# Minibinder mutations against Bacteroidota elongation factor Tu

The target is a Bacteroidota sequence annotated as elongation factor Tu, possibly a single domain of it. Its binding site is mostly loops and strands, mixing hydrophobic and polar side chains.

Target sequence: MMNIHKVIKNNELYLYQNGILIYKKWLATGESKVFDLMAYNKYTLVSFNEIEYENSNSLILVQAELELKPTNDGGRKSGIISGFRPNHVFEYKQNQMLQTFIGDINFSEWPTIEPGEKKNVKVRFLDFPLLHPYLNLGQVWHIHEGERVIGKAKILAFYDSDKEREQFPSKSIDQL

Starting 63-residue minibinder: MRLLYTLSVVEKDGKYYLDVIEKNLDTDEEKEYRYKLNDARADLAVGFFDANGVTSISNYREV

Computed backbone of the complex, before any changes:
Amino acid sequence: MMNIHKVIKNNELYLYQNGILIYKKWLATGESKVFDLMAYNKYTLVSFNEIEYENSNSLILVQAELELKPTNDGGRKSGIISGFRPNHVFEYKQNQMLQTFIGDINFSEWPTIEPGEKKNVKVRFLDFPLLHPYLNLGQVWHIHEGERVIGKAKILAFYDSDKEREQFPSKSIDQL
Amino acid sequence: MRLLYTLSVVEKDGKYYLDVIEKNLDTDEEKEYRYKLNDARADLAVGFFDANGVTSISNYREV
Repeated sequence: MMNIHKVIKNNELYLYQNGILIYKKWLATGESKVFDLMAYNKYTLVSFNEIEYENSNSLILVQAELELKPTNDGGRKSGIISGFRPNHVFEYKQNQMLQTFIGDINFSEWPTIEPGEKKNVKVRFLDFPLLHPYLNLGQVWHIHEGERVIGKAKILAFYDSDKEREQFPSKSIDQL
Repeated sequence: MRLLYTLSVVEKDGKYYLDVIEKNLDTDEEKEYRYKLNDARADLAVGFFDANGVTSISNYREV
């Protein structure tokens, strides 16, 4: 079985192939190093059969400062509840969304977060190699419903992969 | 080089996959990738597409 395994620990992202380090990224600085170019390229360009047998089991979990756009500025008319799954956009070209990433916004401290509010939340991203260049402390991104910007967020911290379950104890997160 | 990625979730034989089509917009060459999703990833991905009422999303990259 082809085994590509991703670990995040102490603001460092590691990719292993069969227990051997192939790639490392320092999330605080954005610097990275490829230790096995063939294996790393295979991870980023994997065929269907190789992907079907082995992939990372973890999500990318961050603490983020979320700011929802006020309703009067074009934001939502209502608040969001925990588990909200908007489009996550890090980059634009010619005023068009360059990409959309899959993720949800989680919080337990409040029943809702209202338009115009700024709160620290937990965001879990579906890991996908194109996301990796944006995994930096302080990275700002925009929250969309379709093409409409409804807020922005900033990465404050990365959760360690081996502590994901401890940091997301609700039933909706048990499967991380 | 201009690359367009189209991502979707597919269920097959009780399992979920993230399907990715990579299209080179300069050459029209396409490549297909399929990532098997464990339960947590499948829940997040399926829930995302359901919540947004879409069957695919796009990602663009220049290299």

All structures and binding outcomes here are computed predictions, not measurements.

## E32→R

By the model's reckoning, this mutant binds about as well as the starting design, which is kept. In binder strand 3, E32 rests against target F48, while arginine only grazes target F48 and N49. The charge here appears to matter little.

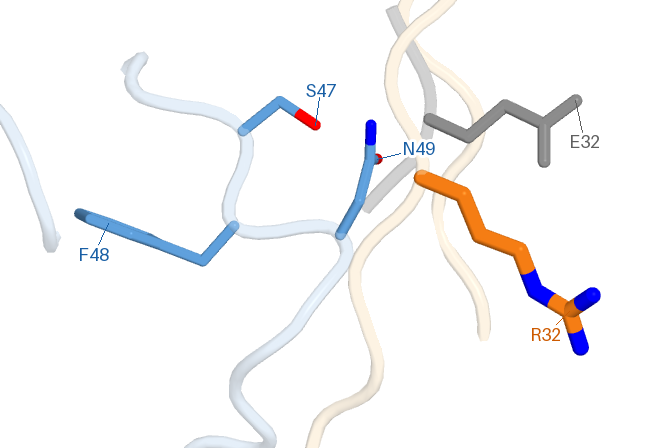
E32→R beside target S47, F48 and N49, with the old side chain gray, the new one orange and target residues blue. The close-ups each come from a single predicted structure, whose polar contacts are dashed; the text goes by what most predictions agree on, which may be fewer bonds.

## Y35→F/F48→Y

With Y35→F/F48→Y in place, predicted binding is weaker than at the start. Binder residue 35, in strand 3, shifts from target F128 to L45. On the helix, the new Y48 keeps target R85 and I102 and hydrogen-bonds to N87, but binder I57 loses target T100. Neither mutation can be blamed alone.

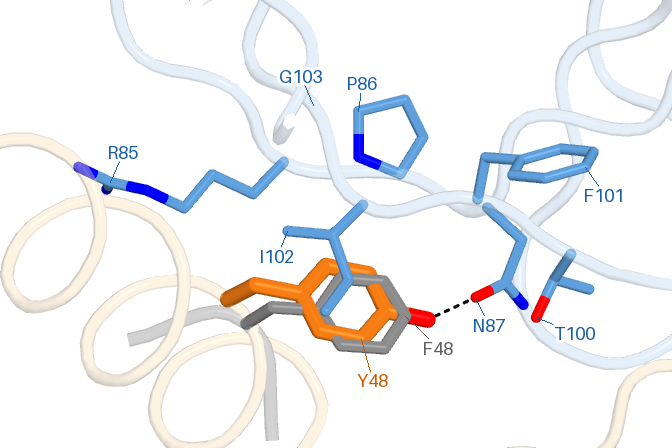
F48→Y among target R85, N87 and I102.

## N38→S/I57→F

The computed effect of N38→S/I57→F is a large drop in binding from the start. Originally, binder loop residue N38 skims target N57, and I57 in strand 4 lies against target T100 and I102. The mutant cannot be placed reliably. Phenylalanine may be too bulky, though its effect is not isolated.

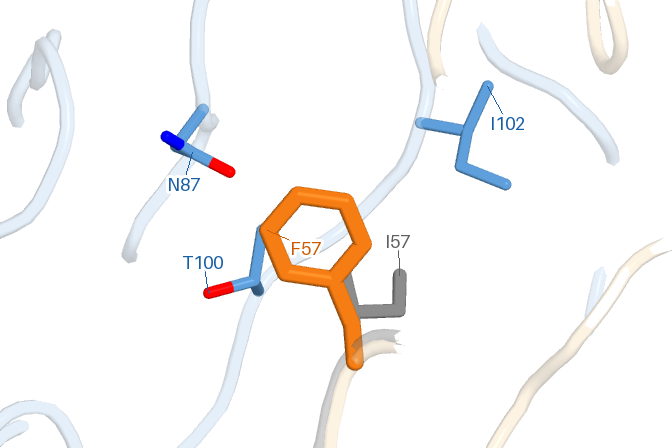
I57→F laid onto the earlier design's pose, near target N87, T100 and I102.

## N59→S

Following N59→S, the binder is expected to hold the target less tightly than the starting design. In strand 4, N59 contacts target Q99 and hydrogen-bonds to the T100 backbone. Serine keeps only the Q99 contact, and binder S58 also loses its backbone bond to T100, suggesting a loosened strand.

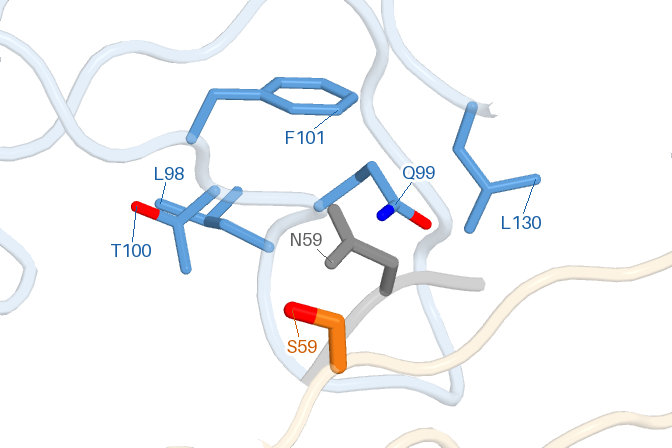
N59→S beside target Q99, T100 and F101.

## N59→R

Of the starting design and the N59→R mutant, the better predicted binder is by far the starting design. Asparagine's contacts with target Q99 and T100 give way to an uncertain binding mode. A long, charged side chain may suit the nearby hydrophobic residues poorly.

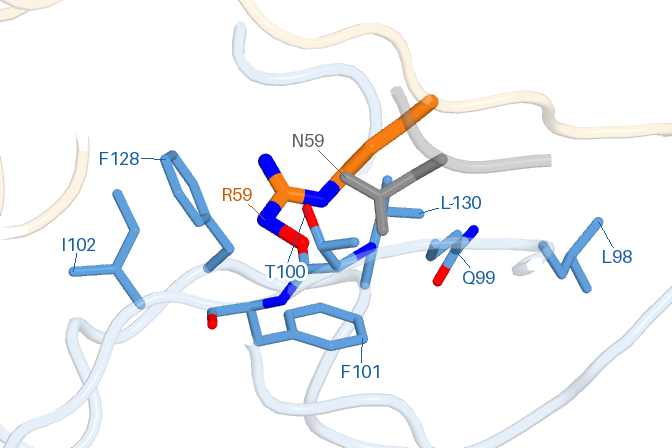
N59→R near target Q99, T100, F101, F128 and L130.

## Y5→G/L44→Y

Y5→G/L44→Y seems to cut predicted affinity sharply from the start, leaving no dependable pose. Binder Y5, in strand 1, originally meets target L130, while helix residue L44 nestles among target L59, I102, G103, D104 and L126. Glycine may destabilize the strand, tyrosine may crowd the helix contact, or both.

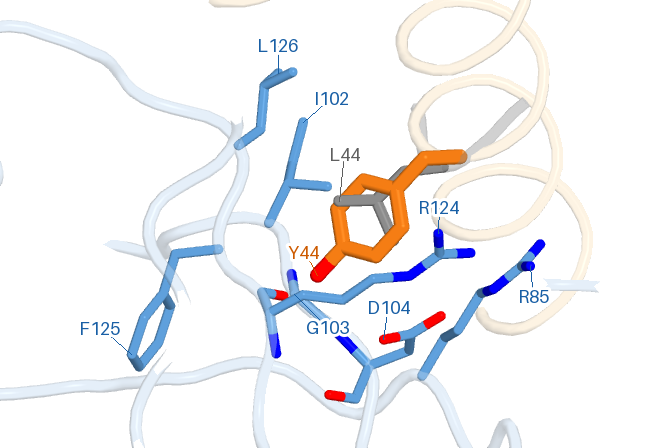
L44→Y laid onto the earlier design's pose, among target I102, G103, D104 and L126.

## A40→L/R41→E

The model rates this mutant a stronger binder than the start, and it becomes the best design so far. On the helix, A40 has no stable contact, whereas leucine reaches target L59 and S170. Glutamate keeps R41's contact with target L126 and adds L59, and binder Y33 gains target S47. Broader packing may explain the gain, which belongs to the pair.

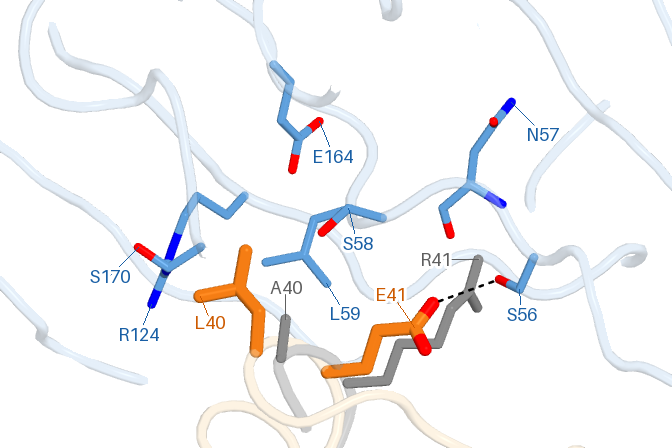
A40→L/R41→E near target S58, L59 and S170.

## N59→S on the A40→L/R41→E background

With N59→S added, modelled binding is far worse than for the best design so far. Serine, like asparagine, touches target Q99 and bonds to the T100 backbone, so the contacts do not explain the loss.

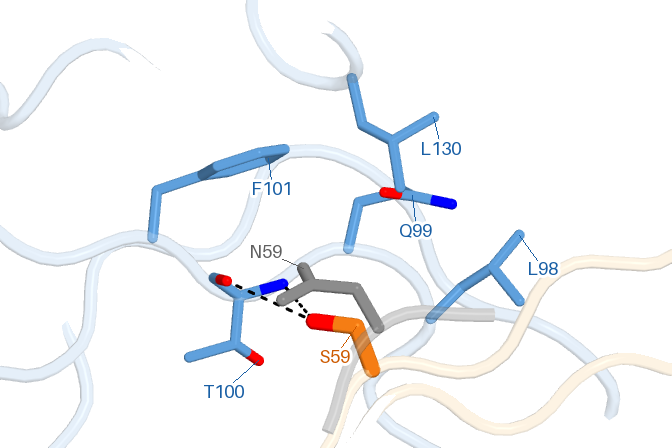
N59→S next to target Q99, T100 and L130.

## S58→M

The predicted effect of S58→M is improved binding over the best design so far, and it is carried forward. In that design, strand 4 residue S58 only brushes target L98, Q99 and T100. Methionine lies against target M97 and pairs its backbone with T100, so its nonpolar reach may steady the strand. Binder Y5 also gains target F128, and E41 hydrogen-bonds to target S58.

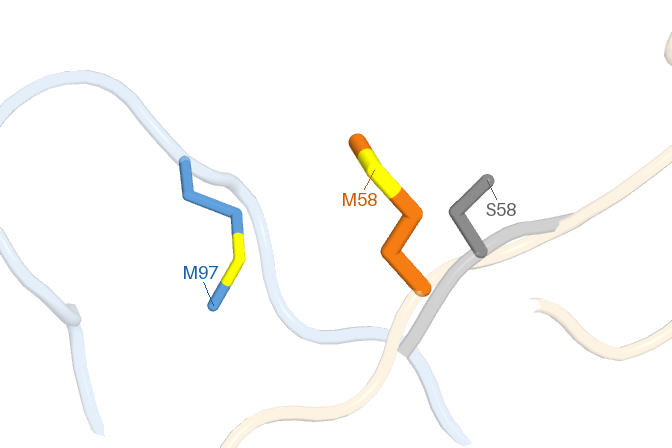
S58→M beside target M97.

## L40→V

Following L40→V, the binder is expected to bind about as tightly as the best design so far. Either helix side chain touches target L59, so the smaller one apparently suffices. Leucine stays.

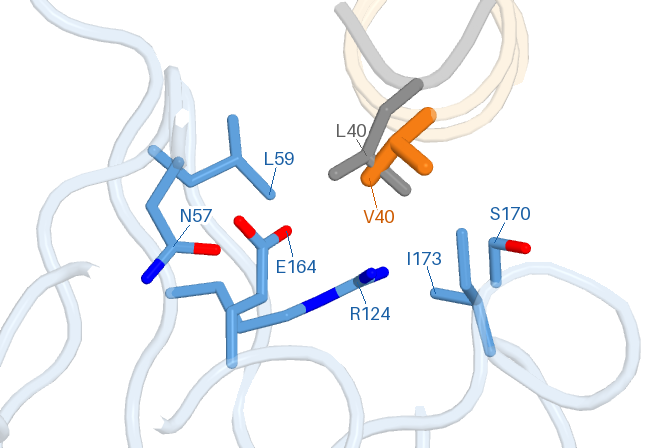
L40→V near target N57, L59 and S170.

## L7→W

Between the best design so far and the L7→W mutant, the prediction strongly favors the former. In strand 1, tryptophan keeps leucine's contact with target F128 and adds F101, while binder D43 gains a backbone bond to target R85. However, binder Y5, L18 and L40 lose target F128, L126 and L59, respectively. The large ring may push neighboring surfaces apart.

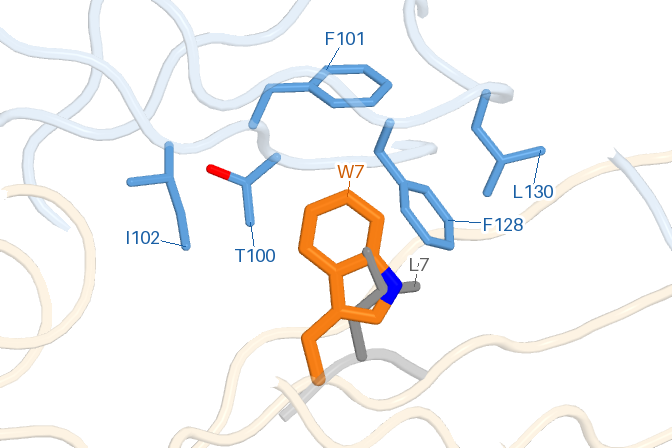
L7→W beside target F101, F128 and L130.

## Y60→R

Y60→R appears to lower computed affinity greatly against the best design so far. In strand 4, Y60 rests on target K93 and M97 and hydrogen-bonds to Q94 and, through backbone, Q99. Arginine merely grazes target L98. Binder M58 loses its bond to target T100, and N59 its packing with Q99. Losing the ring and putting positive charge near K93 could both contribute.

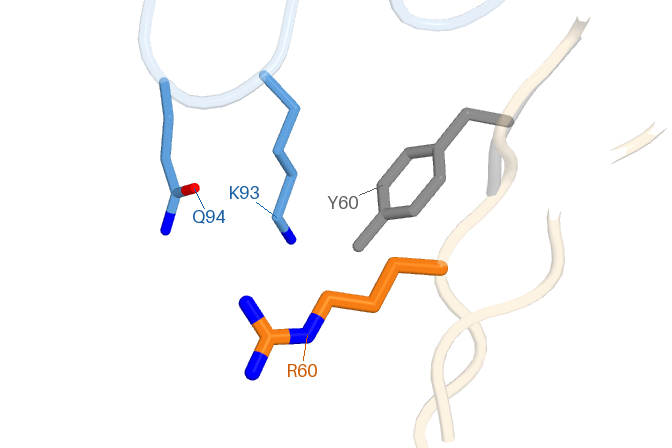
Y60→R near target K93 and Q94, with the old binder laid onto the new pose.

## R61→A

By the model's estimate, R61→A binds about as well as the best design so far and is not adopted. Alanine preserves this strand 4 contact with target L130, suggesting that the charged tip is dispensable. Binder N59 gains target L130, while L40 loses target L59.

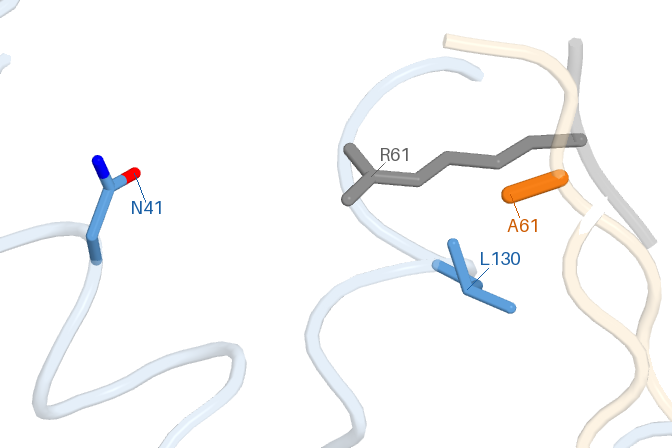
R61→A near target N41 and L130.

## Y35→W

With Y35→W in place, predicted binding roughly matches the best design so far, which is retained. In that design, binder Y35 touches target F48, whereas tryptophan spreads over target Y43, Y53, F128 and P129. Binder Y5 loses F128, possibly offsetting the wider contact.

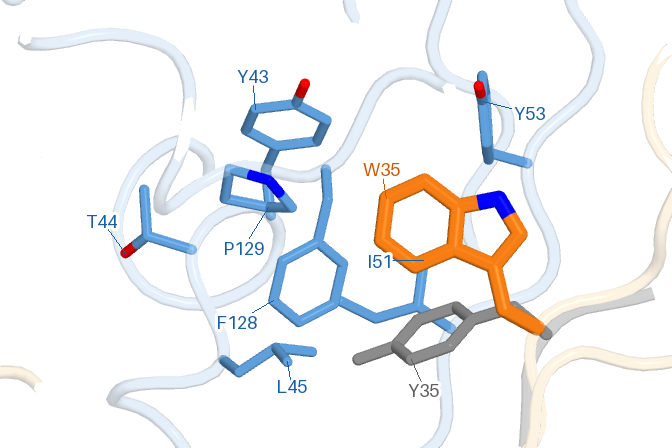
Y35→W among target Y43, Y53, F128 and P129.

## Y16→T

Y16→T has little computed effect on binding relative to the best design so far, so tyrosine stays. Neither side chain at this strand 2 position contacts the target consistently. Binder E32 gains packing and a backbone bond with target F48, without evident benefit.

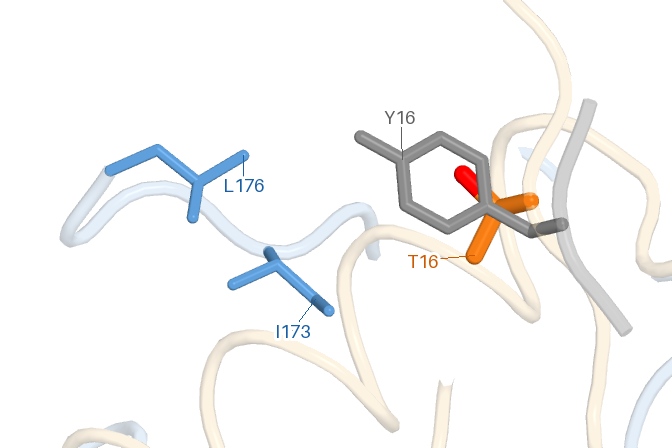
Y16→T with target I173 and L176.

## N59→L

Following N59→L, the binder is predicted to bind more tightly than the best design so far, and replaces it. Asparagine here already contacts target Q99, F101 and F128. Leucine keeps these and adds L130, giving up the hydrogen bond to T100. Binder M58 shifts its backbone bond from target T100 to Q99, Y60 gains a backbone bond to target K93 and contact with Q96, and L40 loses target L59. A preference for hydrophobic packing would also fit the serine and arginine results.

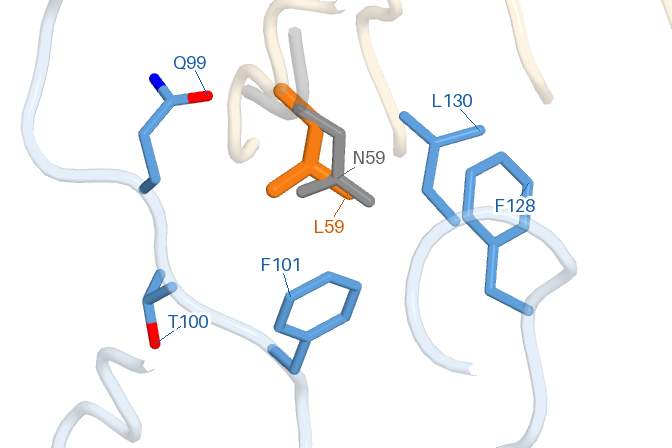
N59→L among target Q99, F101, F128 and L130.

## E32→D

Of the best design so far and the E32→D mutant, neither is the clearly better predicted binder, and glutamate stays. Neither acid keeps a stable target contact from strand 3, consistent with this position's tolerance of arginine.

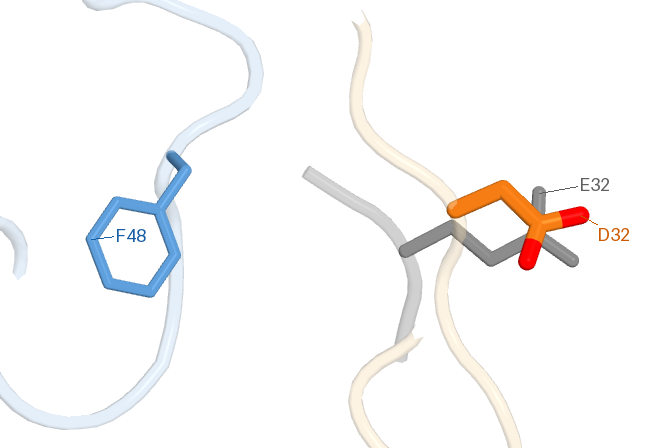
E32→D near target F48.

## A40→L/R41→E/S58→M/N59→L

The overall best design carries these four mutations. It is predicted to bind far better than the start, with a confidently modelled interface.

Final sequence: MRLLYTLSVVEKDGKYYLDVIEKNLDTDEEKEYRYKLNDLEADLAVGFFDANGVTSIMLYREV

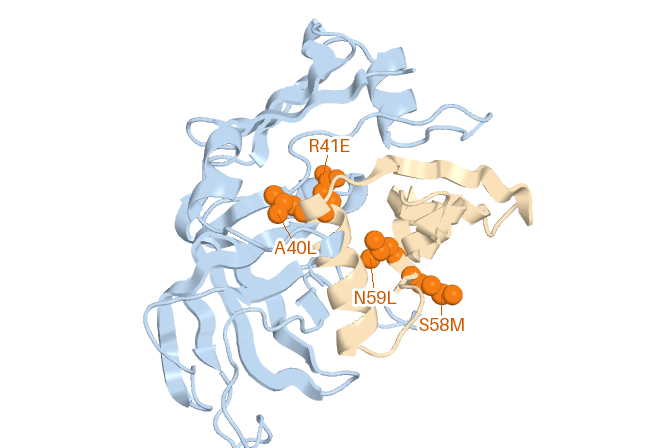
The final complex, with the target pale blue, the binder pale orange and side chains that differ from the start as orange spheres.

## What this target wants from a binder

The predictions favor an interface carried by the binder's helix and strand 4. On the helix, aliphatic L44 sits against target I102 through D104 and R124 through L126, and aromatic F48 and F49 cover target I102. Acidic D43 and polar N52 engage target R85. Leucine or valine at binder position 40, together with E41, is favored near target L59.

On strand 4, the favored residues are methionine at 58, leucine at 59 and tyrosine at 60, alongside I57 against target T100 and I102. Binder Y5, L7, L18 and V20 extend the nonpolar cover over target L126, F128 and L130. Binder positions 16, 32 and 61 tolerate the substitutions tried, and 35 accepts tryptophan.

The predictions argue against serine or arginine at binder position 59, arginine at 60 and tryptophan at 7. Y35→F/F48→Y, N38→S/I57→F and Y5→G/L44→Y are disfavored as pairs, with their individual effects unresolved.